# Fitting a minibinder to a thioesterase sheet

How do you grip an exposed β-sheet, where greasy side chains lie among charged ones and the backbone has hydrogen-bonding needs of its own? That is the problem posed by our target, a PaaI family thioesterase from Alphaproteobacteria. None of the binders here has been made or tested, so all structures and binding effects are predictions.

Here is the target: MNNSSQSAPPKIDVGKFLPIAIRENLGGAALSVDGDVAMLRYMPGEHLLNPVGIVFGGHIAGMIDDAAALITWFAGGKRPFATAQLSVNFLRAVKPGEALIAAAQLVGAGNRQAFVEVKLTREADGKPVATGSLVQTFTGDIRGDRTGEA

And here is our 72-residue starting binder: MKERRRFRTEEELFEYLRKNYPNLDFEAAPSDKEDDPARFAARDPKNPKSYVLFKLFRDADGNYVLDIQLLQ

This is the structural model for those sequences.
Amino acid sequence: MNNSSQSAPPKIDVGKFLPIAIRENLGGAALSVDGDVAMLRYMPGEHLLNPVGIVFGGHIAGMIDDAAALITWFAGGKRPFATAQLSVNFLRAVKPGEALIAAAQLVGAGNRQAFVEVKLTREADGKPVATGSLVQTFTGDIRGDRTGEA
Amino acid sequence: MKERRRFRTEEELFEYLRKNYPNLDFEAAPSDKEDDPARFAARDPKNPKSYVLFKLFRDADGNYVLDIQLLQ
């Protein structure tokens, strides 16, 4: 699982390290992972549109969750985790063909949880289109502990 | 802020990137298409809350063209 130390540039092609069909379906590609920040780009296709022709908010939330997963994996110690909480503010509608830049920052991590903030901006003009806040729980599997330990 | 730089050789491009973005871990082939360039990103080393998006392509004369866009 963890053989990324042998990779030449681009070292942070998440597709090489994770089976990310969801990222590809979102039109996504990693741009960098540097310390506690991951940067990604999403070019949403027509299959992501709602009936009025803008990108469906659930897919925007999916981009945010995907970007957070990248930074938590690399900066959180490459431990399995699951998203426990995702909160999204939708600031601007996204039209087809409008590429988006995600900056996902690991704000803190402990033995049991990671906290991530994500800003999603429109590449063309740099205006924010959404923000996200996430709590992720580190586990040995995806089921997670529903009761949690305090 | 956006800026464009041109380099005659790959060595000149990498020297610029190593000097100005020393933590950038980058290797990508430039595109021959300006409308579909190679893309990568880094933190601004002078302001760690800022990010820089790079777009790289080769022009018709074979120069390496690097677009640099500061993201806040």
């Amino acid at each position: 699982m963890n053989n990324s130390s042998q990779s030449a540039p681009p070292k942070i092609d998440v597709g090489k390290f994770l089976p990310i069909a969801i990222r590809e379906n979102l039109g996504g590609a990693a741009l960098s992972v540097d310390g506690d920040v991951a940067m990604l780009r999403y070019m949403p296709g027509e299959h992501l549109l709602n009936p009025v022709g803008i990108v469906f908010g659930g897919h925007i939330a999916g981009m945010i969750d995907d970007a957070a997963a990248l930074i938590t994996w690399f900066a959180g110690g490459k431990r399995p985790f699951a998203t426990a909480q995702l909160s999204v503010n939708f600031l601007r509608a996204v039209k087809p063909g409008e590429a988006l830049i995600a900056a996902a920052q690991l704000v803190g991590a402990g033995n049991r949880q990671a906290f991530v903030e994500v800003k999603l901006t429109r590449e063309a003009d740099g205006k924010p289109v959404a923000t996200g806040s996430l709590v992720q729980t580190f586990t040995g599997d995806i089921r997670g502990d529903r009761t949690g330990e305090a | 802020m956006k800026e464009r730089r041109r380099f005659r050789t790959e060595e000149e491009l990498f020297e610029y990137l190593r000097k100005n973005y020393p933590n950038l871990d980058f290797e990508a082939a430039p595109s021959d298409k300006e409308d579909d360039p190679a893309r990568f990103a880094a933190r601004d080393p002078k302001n760690p809350k800022s990010y820089v998006l790079f777009k790289l392509f080769r022009d018709a004369d074979g120069n390496y063209v690097l677009d640099i866009q500061l993201l806040q």

The binder begins with its strands over the target's nonpolar L31, V37, M39, I101 and A103, with salt bridges to target K11, D36 and E123 around them. We compare each variant with the parent sequence, meaning the best design so far.

## 1. R39→P

We start in the binder's second strand with R39→P, which is predicted to weaken binding. The arginine forms a salt bridge with target E123, despite lying against the like-charged target R41. With proline, the binder cannot be placed reliably. Proline removes both the charge and a backbone NH, so the strand itself may suffer.

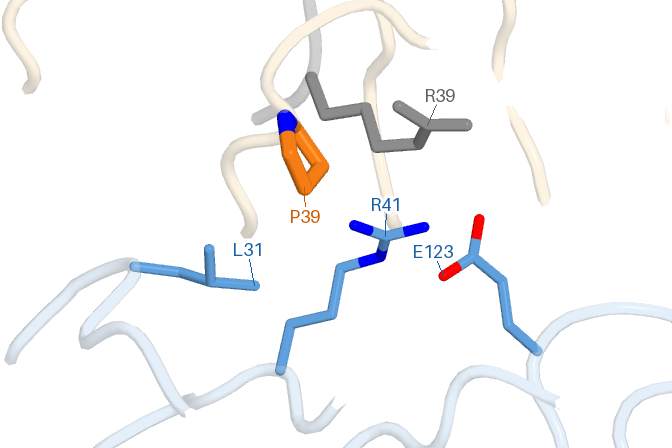
R39→P near target L31, R41 and E123, with the old side chain gray, the new one orange and target residues blue. In every panel, a dashed line is a polar contact in that particular model; the text follows the consensus of the predictions, so the two can differ.

## 2. A41→R

On the same strand, A41→R is also predicted to weaken binding. The alanine rests against target L31 and M39 while its backbone hydrogen-bonds to target S32. The variant has no dependable docking arrangement, plausibly because a long, charged side chain cannot fit where the chains run so close.

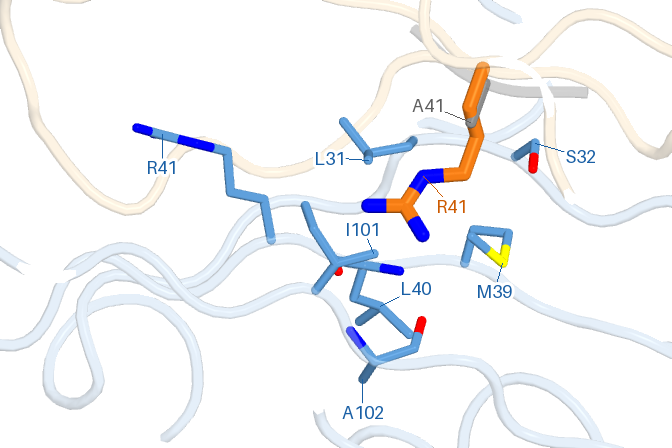
A41→R, overlaid on the parent's pose, near target L31, S32, M39 and I101.

## 3. R39→G and R43→Y

Weaker binding is predicted when R39→G and R43→Y come together. Both arginines make salt bridges, R39 to target E123 and R43 to target D36, and R43 also touches target V37. Neither replacement is charged, and the complex becomes uncertain. We cannot divide the blame between them.

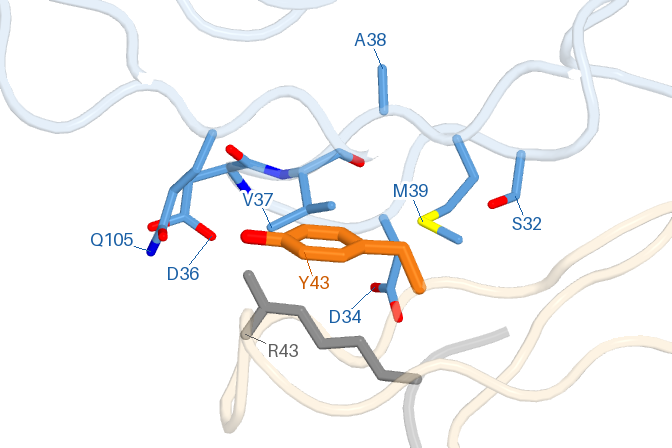
R43→Y, overlaid on the parent's pose, near target D34, D36 and V37.

## 4. R39→M and Y51→P

Pairing R39→M with Y51→P is predicted to weaken binding. Binder Y51, on the third strand, covers target V37, M39 and A103. Proline takes away that ring and suits strands poorly, while methionine gives up the charge facing target E123. Either mutation could explain why no clear binding mode emerges.

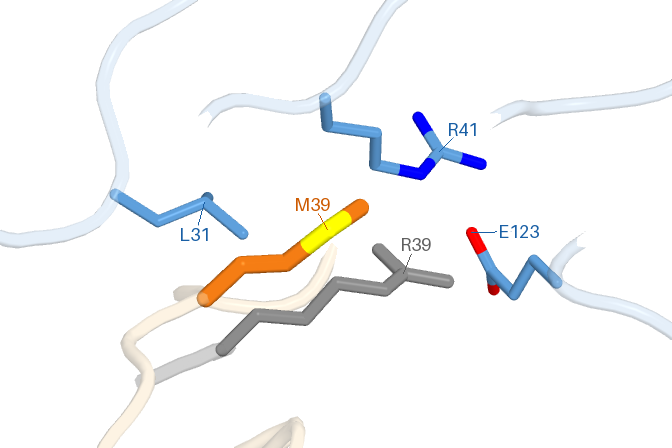
R39→M beside target L31, R41 and E123.

## 5. D25→Y

Moving to a binder loop, D25→Y is predicted to weaken binding, so the starting design remains the parent sequence. The aspartate forms a salt bridge with target K11. Tyrosine cannot supply that charge, and its ring may be awkward here, although the variant's placement is too uncertain to tell.

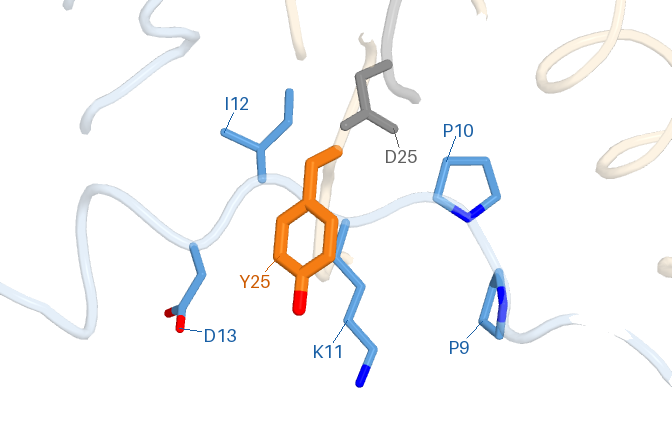
D25→Y near target P10, K11 and I12.

## 6. A41→G

The mutation A41→G is predicted to strengthen binding greatly, and we carry it forward. Glycine gives up alanine's contacts with target L31 and M39 but keeps the backbone hydrogen bond to S32, and the binder shifts. Binder E27 now meets target K11, and binder R39 settles against target L31 and E123.

In this pose, binder D25 leaves target K11 to touch P10 and bond to the backbone of V33. Since arginine fares worse than alanine and glycine better, a reasonable inference is that bulk at position 41 obstructs a better seating.

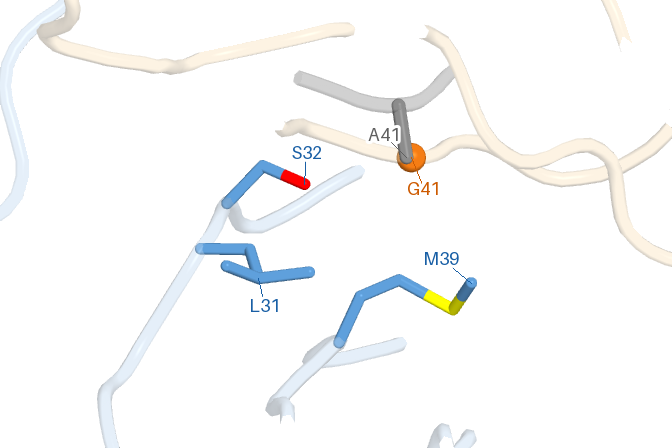
A41→G beside target L31, S32 and M39.

## 7. E10→S and D25→Q

On this new parent sequence, E10→S with D25→Q is predicted to weaken binding sharply. Binder E10, in the first helix, only grazes target M1, whereas D25 engages target P10 and V33. That makes position 25 the tempting suspect, but the mutations are not separated, and there is no trustworthy structure to inspect.

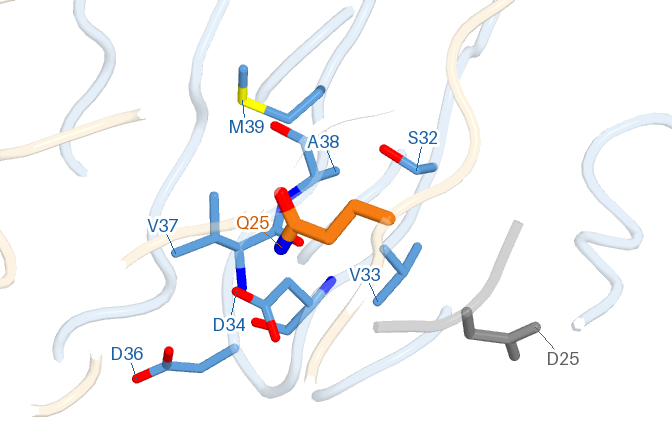
D25→Q, overlaid on the parent's pose, near target S32, V33 and D34.

## 8. F40→L

Next is F40→L, in the second strand, and it is predicted to weaken binding substantially. The phenylalanine merely brushes target L31 and S32, yet the variant has no well-defined place on the target. Those faint contacts do not explain so large an effect.

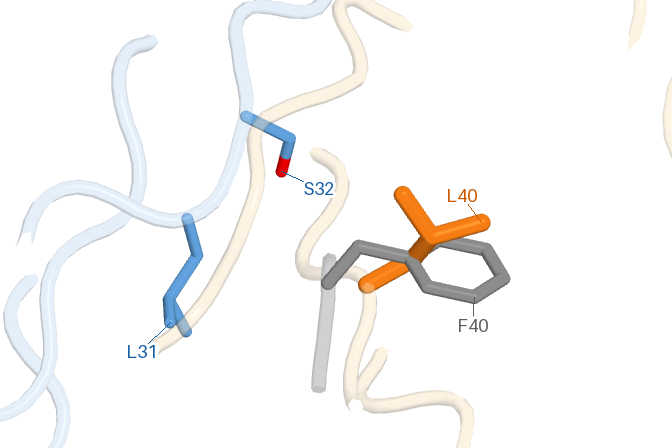
F40→L, overlaid on the parent's pose, near target L31 and S32.

## 9. F26→W

Enlarging a loop aromatic through F26→W is predicted to weaken binding. Phenylalanine lies against target S32, whereas tryptophan loses that contact and only skims target P10 and I12. The larger ring probably fails to fit the space that the smaller one occupies.

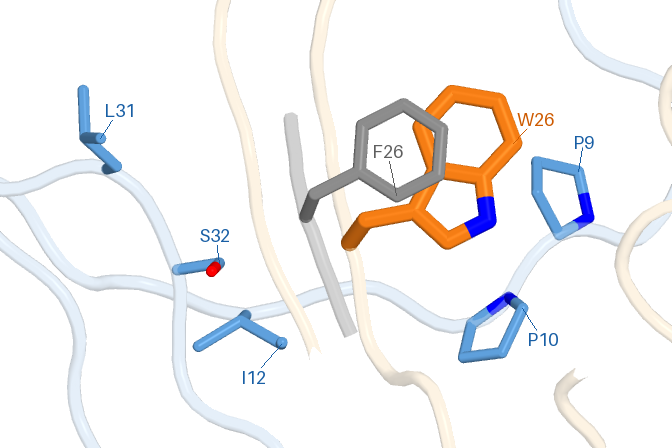
F26→W among target P10, I12 and S32.

## 10. E27→F

One residue along, E27→F is predicted to weaken binding severely. The glutamate lies alongside target K11, a sensible neighbour for an acid. Phenylalanine finds no lasting partner, and binder Y51 also loses a contact with target K119, suggesting that the disturbance spreads beyond the loop.

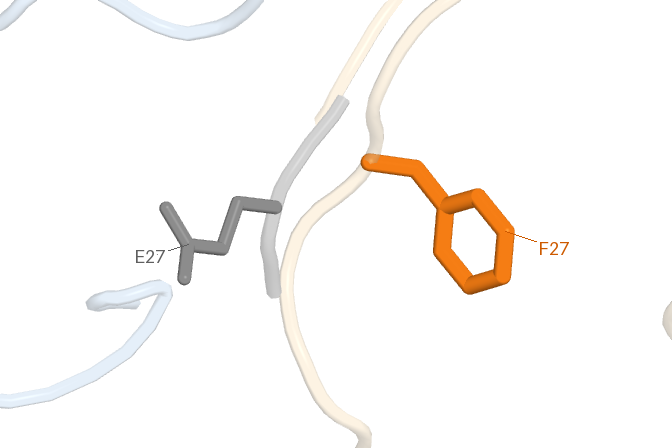
E27→F, with the parent overlaid on the variant's pose and no target residue near enough to draw.

## 11. D25→I and R39→D

Combine D25→I with R39→D, and predicted binding is far weaker, with no reliable complex. Aspartate at 39 might suit target R41, but it replaces the salt bridge to target E123 with possible repulsion. Meanwhile, β-branched isoleucine could strain the loop's backbone bond to target V33. Both explanations remain conjecture.

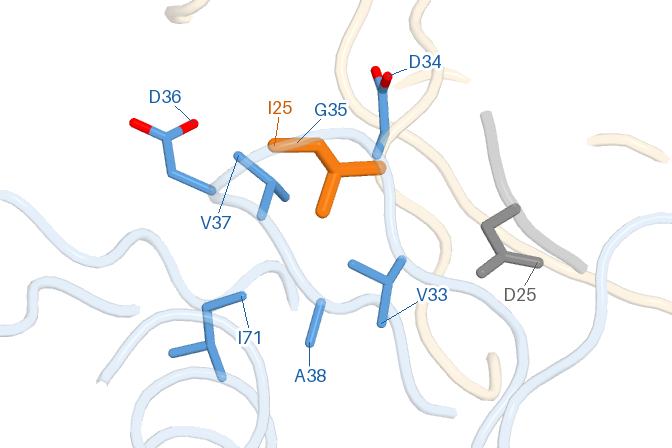
D25→I, overlaid on the parent's pose, near target V33, D34 and G35.

## 12. D25→L

Taken alone, D25→L is predicted to strengthen binding, and it joins the parent sequence. Leucine keeps the contact with target P10 and the backbone bond to V33. Elsewhere, binder F14 gains a contact with target S7, while binder E27 loses target K11.

Why might this help? Since the shift, position 25 faces a proline ring, which likely suits a hydrocarbon better than a carboxylate. That is no general rule for nonpolar residues: tyrosine loses on the starting design, and isoleucine loses alongside another mutation.

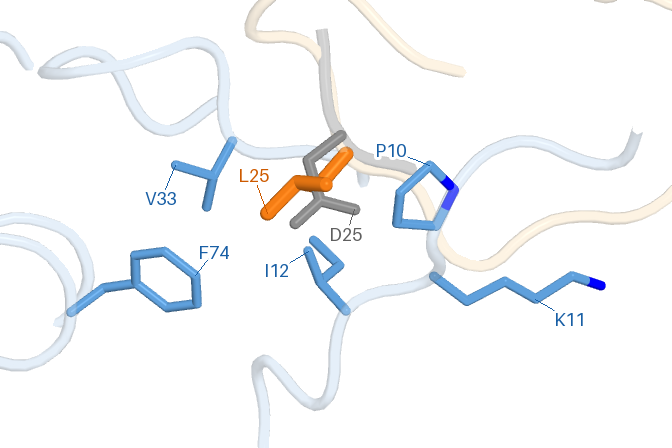
D25→L near target P10, I12, V33 and F74.

## 13. F14→R and F40→L

Together, F14→R and F40→L are predicted to strengthen binding, and both are kept. In the first helix, position 14 trades its contact with target S7 for a glancing one with P9. Binder L40 brushes target L31 and S32, just as phenylalanine does. Binder E27 regains target K11, which may contribute.

Remember that F40→L alone is strongly unfavorable on an earlier parent sequence. Perhaps R14 or L25 changes its effect, but neither new mutation can take the credit individually.

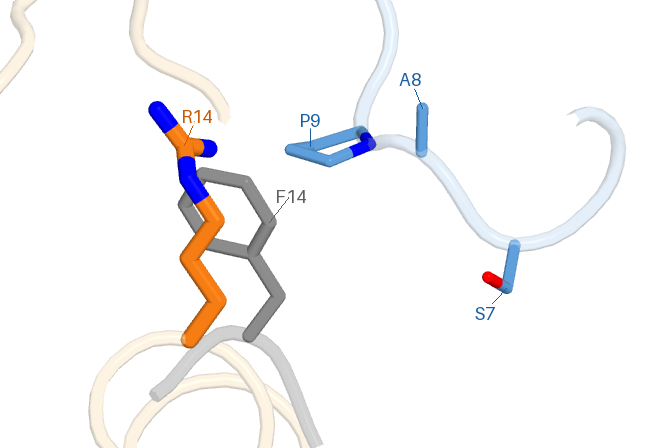
F14→R near target S7, A8 and P9.

## 14. F26→Y and L53→I

The pair F26→Y and L53→I is predicted to weaken binding greatly. Binder F26 contacts target S32, and L53, on the third strand, lies against target I101 and E123. An added hydroxyl and a relocated branch leave the docking unresolved. One or both sites may demand a precise shape.

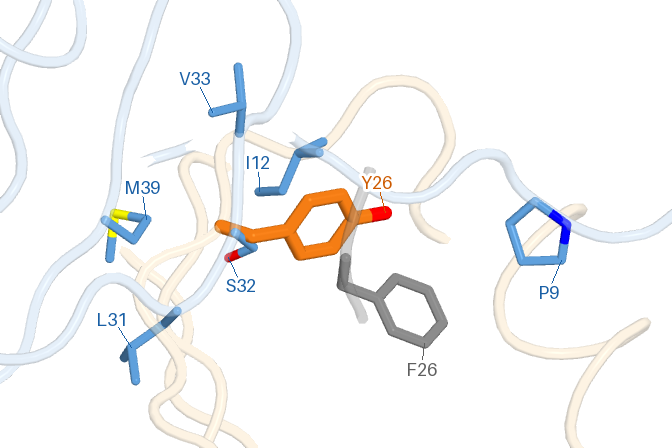
F26→Y, overlaid on the parent's pose, near target I12, L31 and S32.

## 15. E27→Y and A42→Y

With E27→Y and A42→Y, the prediction is much weaker binding. In the parent sequence, E27 touches target K11 and hydrogen-bonds to the backbone of I12, while A42 sits against target D34. The variant cannot be positioned with confidence. Losing the carboxylate or crowding the second strand could each be responsible.

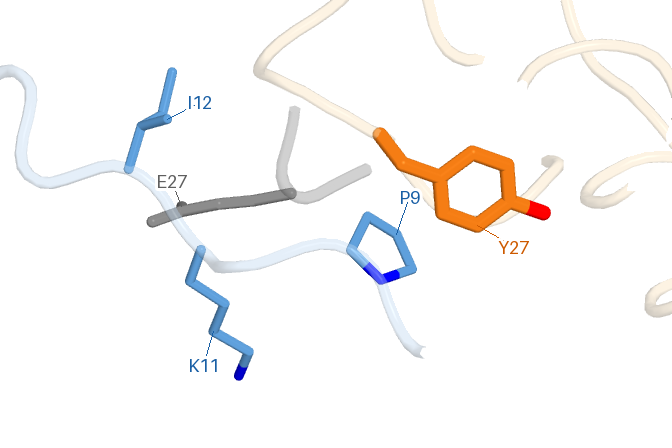
E27→Y, overlaid on the parent's pose, near target P9, K11 and I12.

## 16. Y51→V

On the third strand, Y51→V is predicted to weaken binding by a wide margin. Valine still reaches target M39 and A103 but misses V37. The binder's loop loosens too, with L25 leaving target P10 and F26 leaving target S32. Tyrosine's reach may therefore help seat the whole binder.

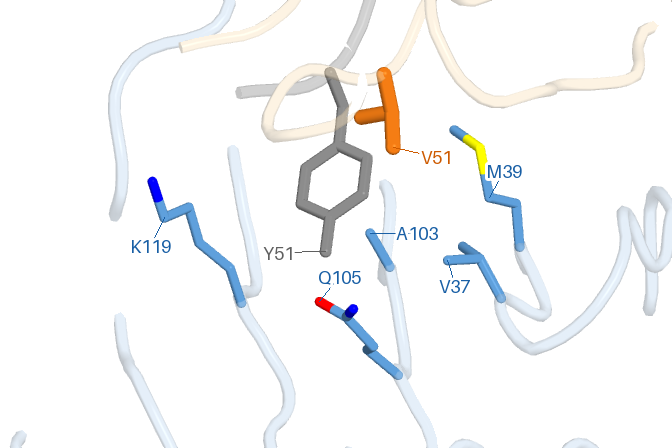
Y51→V facing target V37, M39 and A103.

## What this target asks of a binder

The best design is variant 13, carrying F14→R, D25→L, F40→L and A41→G. Its interface is modelled with confidence, and it is predicted to bind far more strongly than the starting design.

Here is its sequence: MKERRRFRTEEELREYLRKNYPNLLFEAAPSDKEDDPARLGARDPKNPKSYVLFKLFRDADGNYVLDIQLLQ

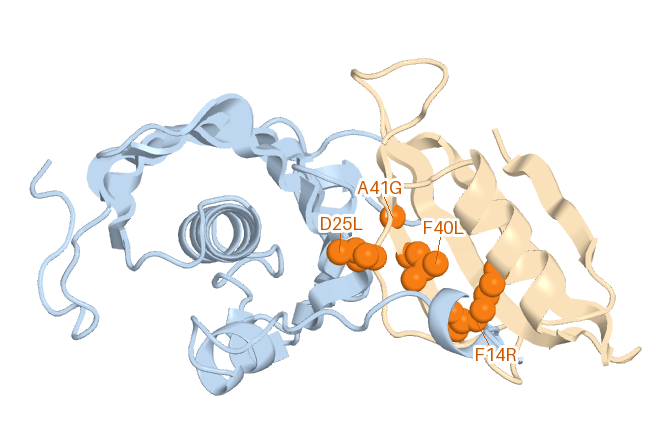
The final complex, with the target pale blue, the binder pale orange and side chains changed from the start as orange spheres.

So what do the predictions favor? First, backbone access to the target's stretch from S32 to G35. Binder G41, L25, R43 and N23 hydrogen-bond through their backbones to target S32, V33, D34 and G35, respectively. Glycine at 41 appears to permit this fit.

Second, they favor well-fitted hydrophobic side chains: leucine at 25 against target P10, phenylalanine at 26 against S32, and tyrosine at 51 across V37, M39 and A103. Binder L53 and L71 cover target I101, though neither is varied alone.

Third, they favor complementary charges around that patch: binder E27 beside target K11, binder R39 and K55 at target E123, and binder R43 at target D36. Single mutations support this only at 27 and 39.

The predictions argue against bulk at 41, a larger ring at 26, an aromatic at 27, valine at 51, and proline in the contacting strands. They support leucine at 40 only in company with R14 and L25, so judge that position in its sequence context.